Side-chain replacements in a nanobody against ribonuclease VapC

The target is ribonuclease VapC from Acidobacteriota.

Target sequence: MAEHAEVLVDSSVWVDYFNGEDEAVERLNFLIHGARILVCGQIRQEVLQGSRDEKAFAKVEKQMALWESIPEEPADFTEAAHLFARLRWKGMTIPPSDCLIAAVAIRKNLLLYTSDADFDEIPRLRRYKP

Starting nanobody, numbered sequentially along the chain: QVQLQESGGGLVQPGGSLRLSCAASGRTFNILSMSWFRQAPGKEREFVATAYSEGGRTFYADSVQGRFTVSRDNAKNTVYLQMNSLKPEDTAVYYCAILLQDPDGELEKYWGQGTQVTVSS

Predicted structure:
């Protein structure tokens, strides 16, 4: 059982959920019952920009509006740049957007729920493990 | 088709206490969480506390942790917010919100009208 979990839910999970993937639907529905679900602006953009048409966009936007937002702050962009640079110095290339999501999670002390393995390389990042 | 009725707001001196309540009625057969938010003049609405249906789980904003207690009475579909050690910065309109899942699995969120809490000498 999840205790007092505050969970930043990444776009990879939302996409699987909206596509009806059985495992994602089951896990996210379980999480919805017991955890504080959060999203940031970068996650909202990534989920919405994948929509097929205007009708799909509006439907997803309505669903994403249910969840509490954690706005990015200037310090998050600086930390994201630092995370990106430190990983690159070690020969690893992680998308800048993932570094930003990680920075928000670290600043707010949130668990990140994601199916994206890129986040495994980011230090100090706490992961929600379903 | 869901109605939220808030009560308990008012004027209180610093260090005082208030108890807010919010009752949900109508099509409320699967309420997943009941929450409190607040909005001070000139500021954006912010999270205060939530009570979940599963296991009596609760969450609090850092600014109220240790001073506020959220609880719910599932038989009455009612959430309470006990506010102790109130400070002037707690002055805001307090909103009740519920997250509800319909029989088709679709999620809906409903908001109350708000109740004013004023902490002043």
């Amino acid at each position: 059982m999840a205790e007092h979990a505050e969970v930043l839910v990444d776009s990879s999970v939302w996409v699987d959920y909206f596509n009806g993937e059985d495992e994602a639907v089951e896990r996210l529905n379980f999480l919805i019952h017991g955890a504080r679900i959060l999203v940031c602006g970068q996650i909202r953009q990534e989920v919405l920009q994948g929509s097929r048409d205007e009708k799909a966009f509006a439907k997803v936007e309505k669903q994403m509006a249910l969840w509490e937002s954690i706005p990015e702050e200037p310090a998050d962009f600086t930390e994201a740049a630092h995370l990106f640079a430190r990983l690159r110095w070690k020969g690893m290339t992680i998308p800048p957007s993932d570094c930003l999501i990680a920075a928000v999670a670290i600043r707010k002390n949130l668990l990140l729920y994601t199916s994206d393995a890129d986040f495994d390389e980011i230090p100090r990042l706490r992961r929600y493990k379903p | 088709q869901v109605q939220l009725q808030e009560s308990g707001g008012g004027l209180v001196q610093p260090g005082g206490s208030l108890r807010l309540s919010c009752a949900a009625s109508g099509r409320t057969f699967n309420i997943l969480s009941m929450s409190w938010f607040r909005q001070a003049p000139g500021k954006e609405r912010e999270f205060v506390a939530t009570a979940y249906s599963e296991g009596g789980r609760t969450f609090y904003a850092d600014s109220v942790q240790g001073r506020f207690t959220v609880s719910r009475d599932n038989a009455k579909n009612t959430v309470y917010l006990q506010m102790n050690s109130l400070k002037p910065e707690d002055t805001a309109v307090y909103y009740c919100a519920i997250l509800l899942q319909d029989p088709d699995g679709e999620l809906e969120k409903y908001w109350g009208q708000g109740t004013q809490v004023t902490v002043s000498s």

All structures and binding outcomes here are computed predictions, not laboratory measurements.

1. Q: The starting nanobody is the first baseline, the design to beat. What does L99F in its CDR3 do?
A: It is predicted to bind more weakly, so L99 stays. That leucine rests against target W67, whereas the variant cannot be placed reliably on the target. A rigid phenyl ring may be too bulky here.

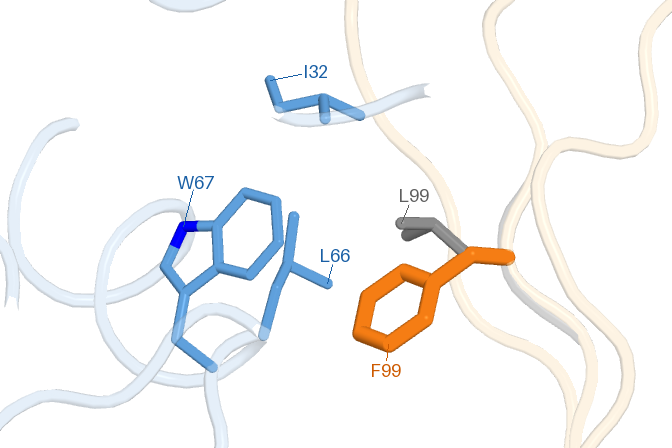
L99F beside target I32, L66 and W67, with the old side chain gray, the new one orange and target residues blue. The close-ups each come from a single predicted structure, whose polar contacts are dashed; the text counts only contacts that most of the models share.

2. Q: How does L99H fare at the same position?
A: It ranks lower and is dropped. No dependable binding geometry emerges. Histidine is more polar than phenylalanine, yet both rings lose to leucine, suggesting that this spot beside target W67 prefers an aliphatic side chain.

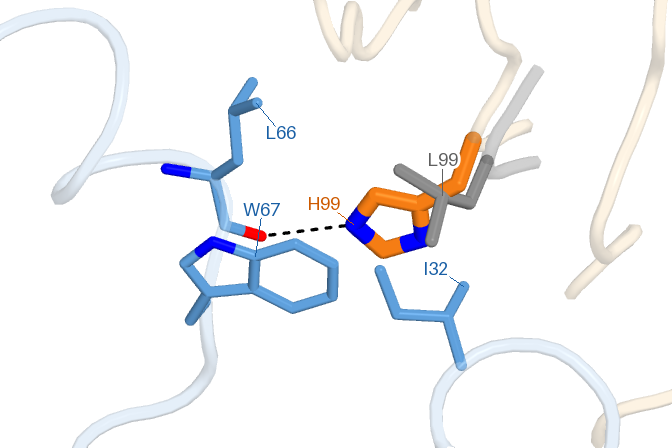
L99H with target I32, L66 and W67.

3. Q: What follows from F59W in CDR2?
A: Predicted binding weakens, and the baseline stands. F59 lies against target H4, A5, E6, A35 and R36, while the tryptophan variant's placement is uncertain. The larger indole probably lacks room among these neighbors.

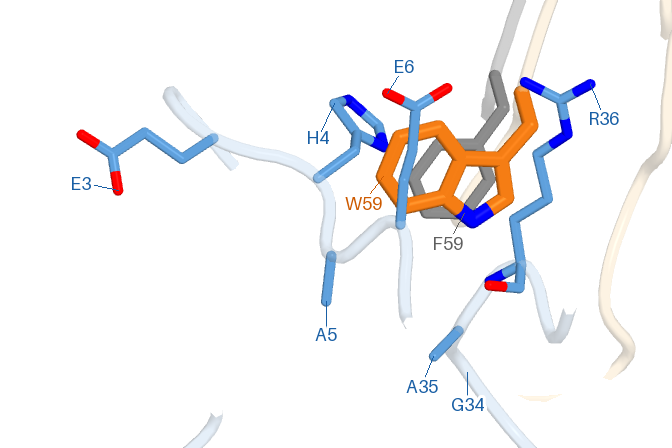
F59W among target H4, A5, E6, A35 and R36.

4. Q: Does T58S in CDR2 change the ranking?
A: Yes, the design ranks lower, so threonine is kept. T58 hydrogen-bonds to target H4 through its own backbone, which serine could also do, yet the variant has no reliable pose. The contacts do not explain the loss.

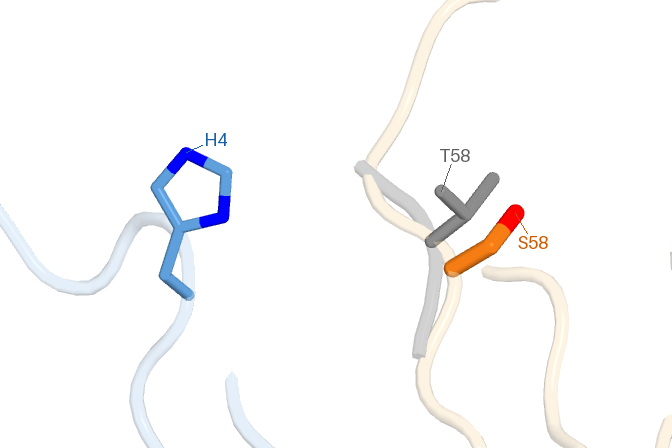
T58S next to target H4.

5. Q: What is the effect of L107I in CDR3?
A: The variant is expected to bind more weakly and is set aside. L107 sits against target L66 and W67, and the isoleucine's contacts cannot be assigned with confidence. Hydrophobicity is preserved, so shape may matter, at least on this baseline.

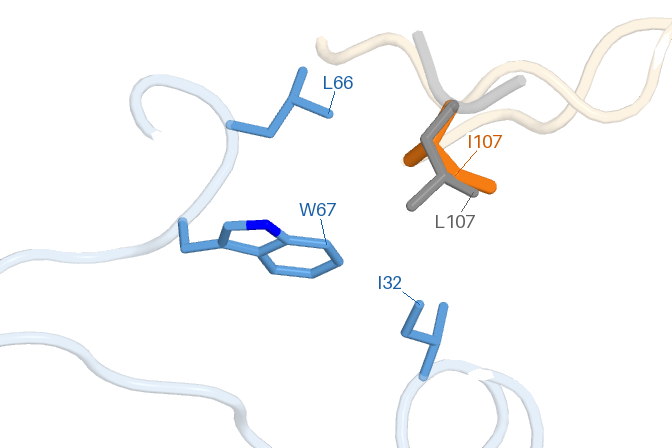
L107I near target I32, L66 and W67.

6. Q: How does L32R in CDR1 compare with the baseline?
A: It ranks lower and is not kept. Binder L32 leans on target H33, but with arginine the complex is poorly defined. A long, charged side chain may be a poor substitute for compact nonpolar packing.

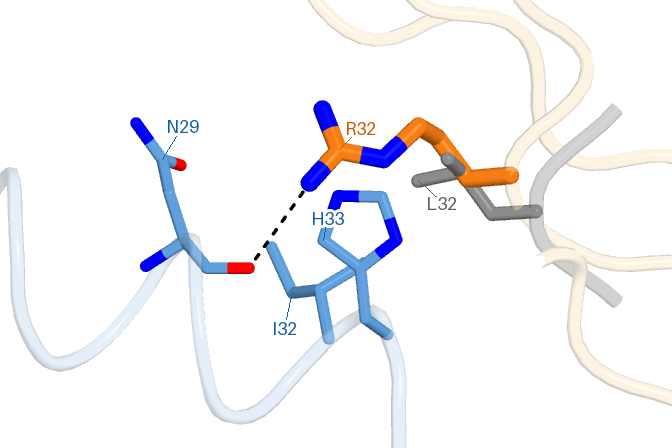
Binder L32R with target N29, I32 and H33.

7. Q: What happens with Y52R in CDR2?
A: Weaker binding is predicted, and tyrosine remains. Y52 covers target H33, G34 and A35 and hydrogen-bonds to the backbone of A35 and R36. The arginine variant finds no convincing placement, plausibly because it cannot reproduce that pairing of ring packing and hydrogen bonding.

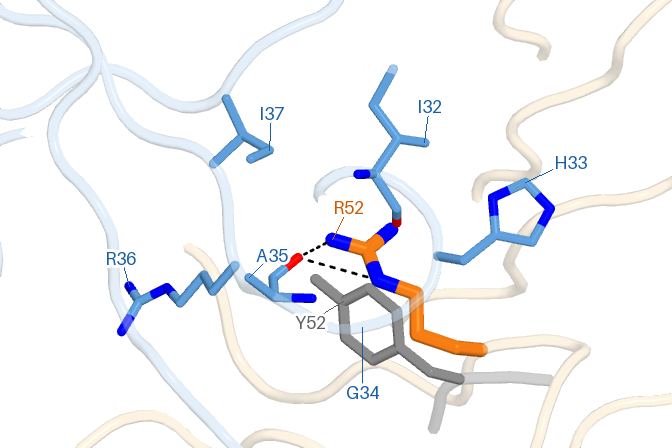
Y52R beside target H33, G34, A35 and R36.

8. Q: Where does S53H in CDR2 rank?
A: About level with the baseline, which is retained. Neither serine nor histidine keeps a steady contact with the target, so the added ring seems to have little to act on.

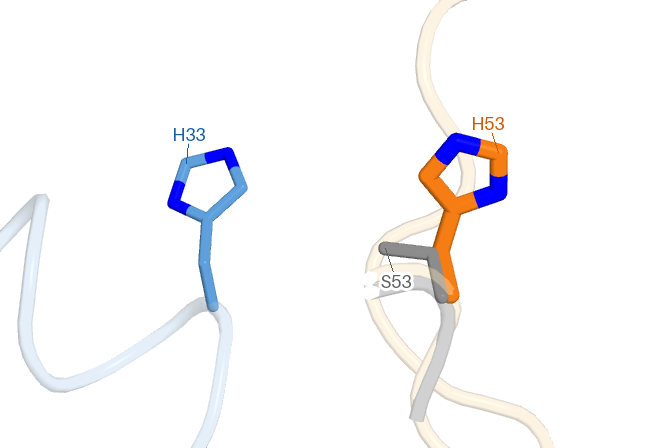
S53H shown with target H33.

9. Q: What does K109Y in CDR3 do to predicted binding?
A: It weakens it, so lysine stays. K109 only grazes target L66, and the tyrosine variant's position is unresolved. So faint a contact does not account for the result.

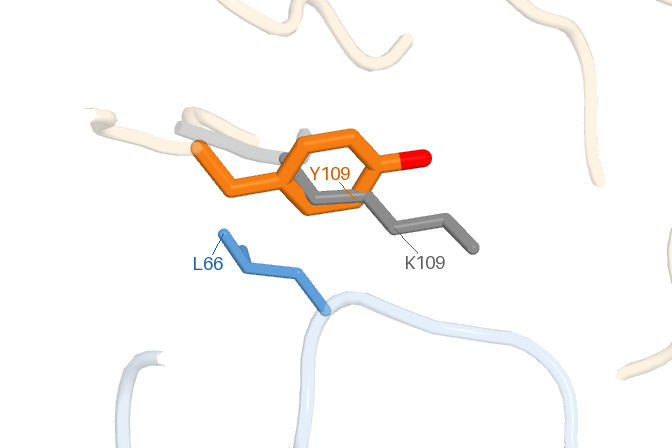
K109Y near target L66.

10. Q: How does the design respond to L32I in CDR1?
A: It is predicted to bind more tightly and becomes the baseline. Leucine touched target H33, while isoleucine keeps that contact and also reaches the target's own I32. Branching closer to the backbone may fit this helix surface better while staying compact and nonpolar.

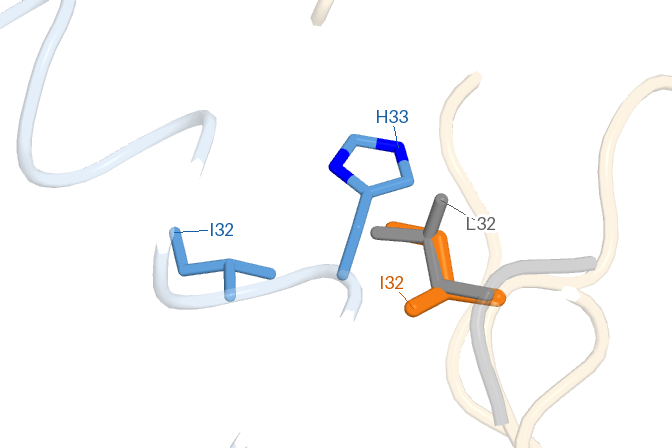
Binder L32I against target I32 and H33.

11. Q: With L32I in place, what comes of K109I in CDR3?
A: It ranks far lower and is discarded. In this baseline K109 hydrogen-bonds to the backbone of target L66, and the variant yields no trustworthy pose. An isoleucine side chain cannot donate a hydrogen bond. Together with step 9, this suggests a need for lysine's flexible reach and charged tip.

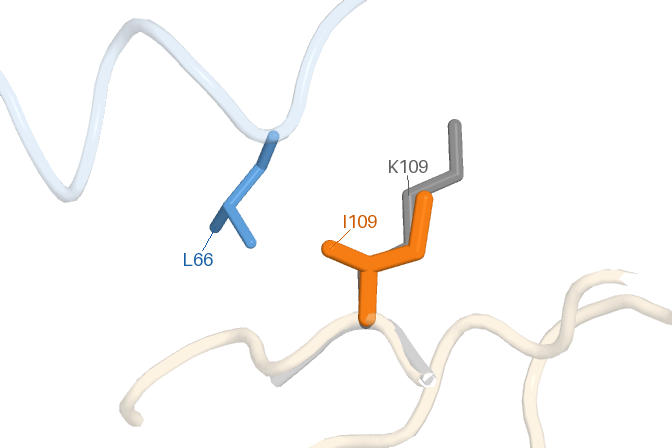
K109I laid onto the earlier design's pose, with target L66.

12. Q: What does L107I in CDR3 give on the baseline carrying L32I?
A: Predicted binding is about unchanged, and the replacement is not adopted. Isoleucine meets target L66 and W67 just as leucine does, and binder Q101 gains a hydrogen bond to target H33 without evident benefit. The contrast with step 5 suggests that a replacement's cost depends on the rest of the binder.

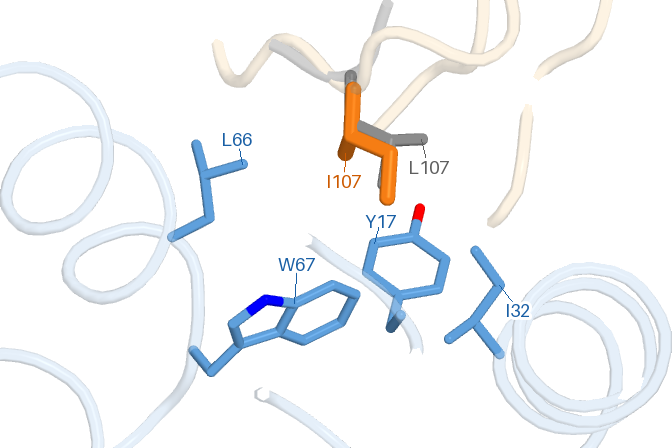
L107I with target Y17, I32, L66 and W67.

13. Q: How does E106F in CDR3 turn out?
A: The design ranks lower, leaving the baseline as it is. E106 only brushes target Q63, and the variant cannot be positioned with any certainty. Glutamate can accept a hydrogen bond from glutamine and is comfortable in water, so a nonpolar ring may be out of place.

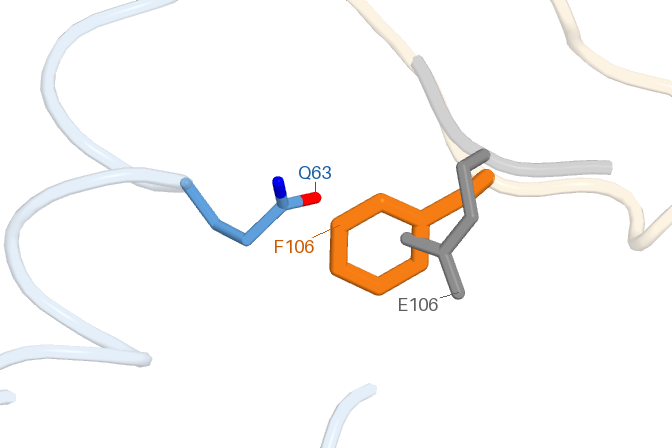
E106F beside target Q63.

14. Q: What is the result of F59I in CDR2?
A: The design is predicted to bind far more tightly and is the new baseline. Phenylalanine touched target H4, A5, E6, A35 and R36, while isoleucine keeps only A35 and R36. Since the larger tryptophan ranked lower, a ring may crowd this site, with isoleucine relieving the strain. Touching more residues need not mean fitting better.

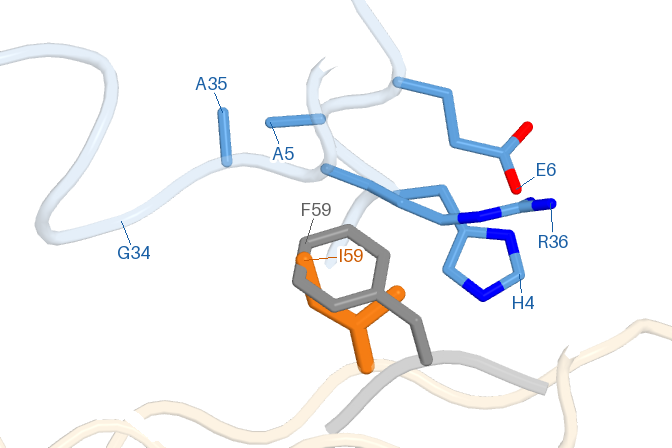
F59I among target H4, A5, E6, A35 and R36.

15. Q: On top of L32I and F59I, what does L107Y in CDR3 do?
A: It ranks higher and is carried forward. In the preceding baseline, leucine contacts only target W67. Tyrosine keeps that contact, extends across target I32 and H33, and hydrogen-bonds to target N29 and H33. Its ring and hydroxyl apparently suit a nonpolar patch with a polar rim, in a way that neither leucine nor isoleucine can.

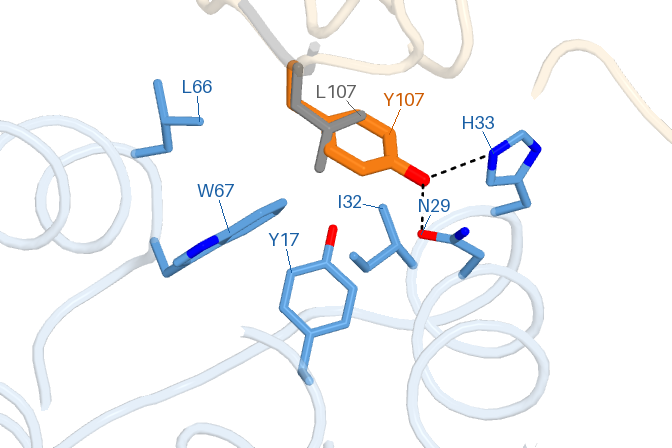
L107Y with target N29, I32, H33 and W67.

16. Q: How does I32Y in the binder's CDR1 compare?
A: It is predicted to bind more weakly, so isoleucine stays. Both side chains rest on target H33, but framework residue F37 of the binder loses its contact with target E68. The bulkier ring may shift the nanobody enough to loosen another part of the interface.

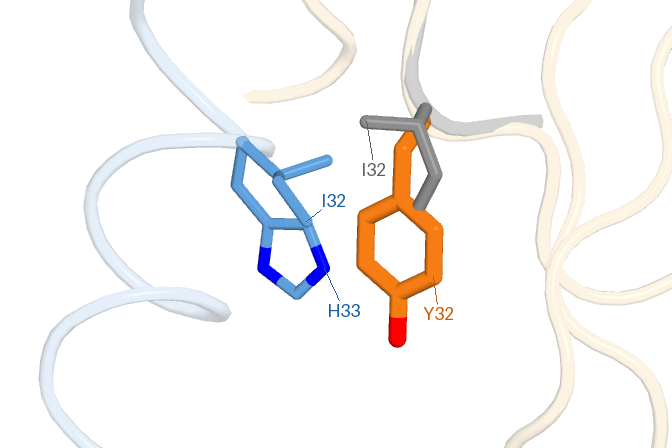
Binder I32Y beside target I32 and H33.

17. Q: What follows from R57S in CDR2?
A: The ranking is about the same, and the baseline keeps arginine. R57 lies against target G34 and hydrogen-bonds to its backbone, whereas serine makes no lasting contact. Those interactions seem to add little, perhaps because holding a flexible, well-hydrated side chain in place has its own cost.

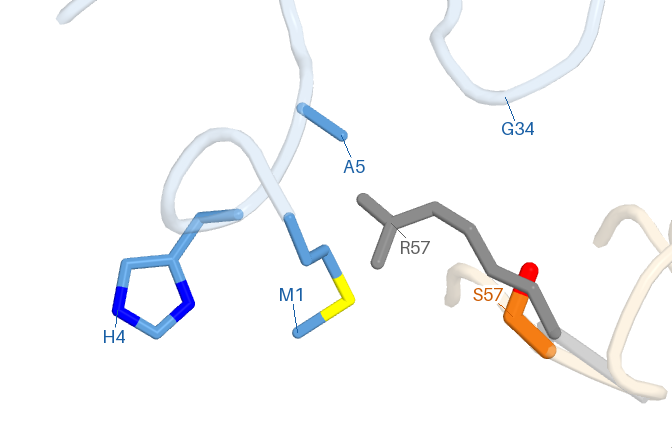
R57S with target M1, H4, A5 and G34.

The best design overall carries L32I, F59I and L107Y. It ranks far higher than the start, and its interface is predicted with confidence.

Final sequence: QVQLQESGGGLVQPGGSLRLSCAASGRTFNIISMSWFRQAPGKEREFVATAYSEGGRTIYADSVQGRFTVSRDNAKNTVYLQMNSLKPEDTAVYYCAILLQDPDGEYEKYWGQGTQVTVSS

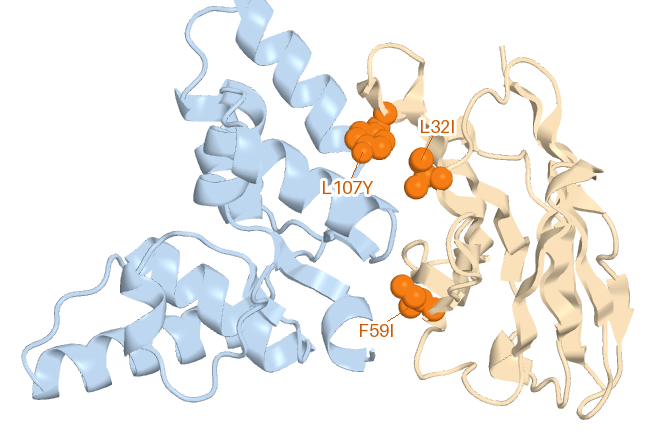
The whole final complex, with the target pale blue, the binder pale orange and side chains that differ from the start as orange spheres.

The predictions favor a binder that covers the target from N29 to R36 and from Q63 to E68. Compact, branched, nonpolar side chains suit binder positions 32 and 59. In the final model, binder I32 meets target H33, and I59, the source of the largest gain, meets target A5, A35 and R36. Position 107 favors tyrosine, which combines packing against target I32, H33 and W67 with hydrogen bonds to N29 and H33.

The predictions also favor keeping binder Y52 against the target backbone at A35 and R36, L99 on target W67, and the polar E106 and K109, which end up hydrogen-bonded to target Q63 and the L66 backbone. T58 is preferred to serine for unclear reasons. Binder F37 and F47 contact target E68 and R36 but are untested, while positions 53 and 57 tolerate the replacements tried. The changes to avoid are rings at 59 and 99, arginine or tyrosine at 32, arginine at 52, and hydrophobic or aromatic substitutes for the charged residues at 106 and 109.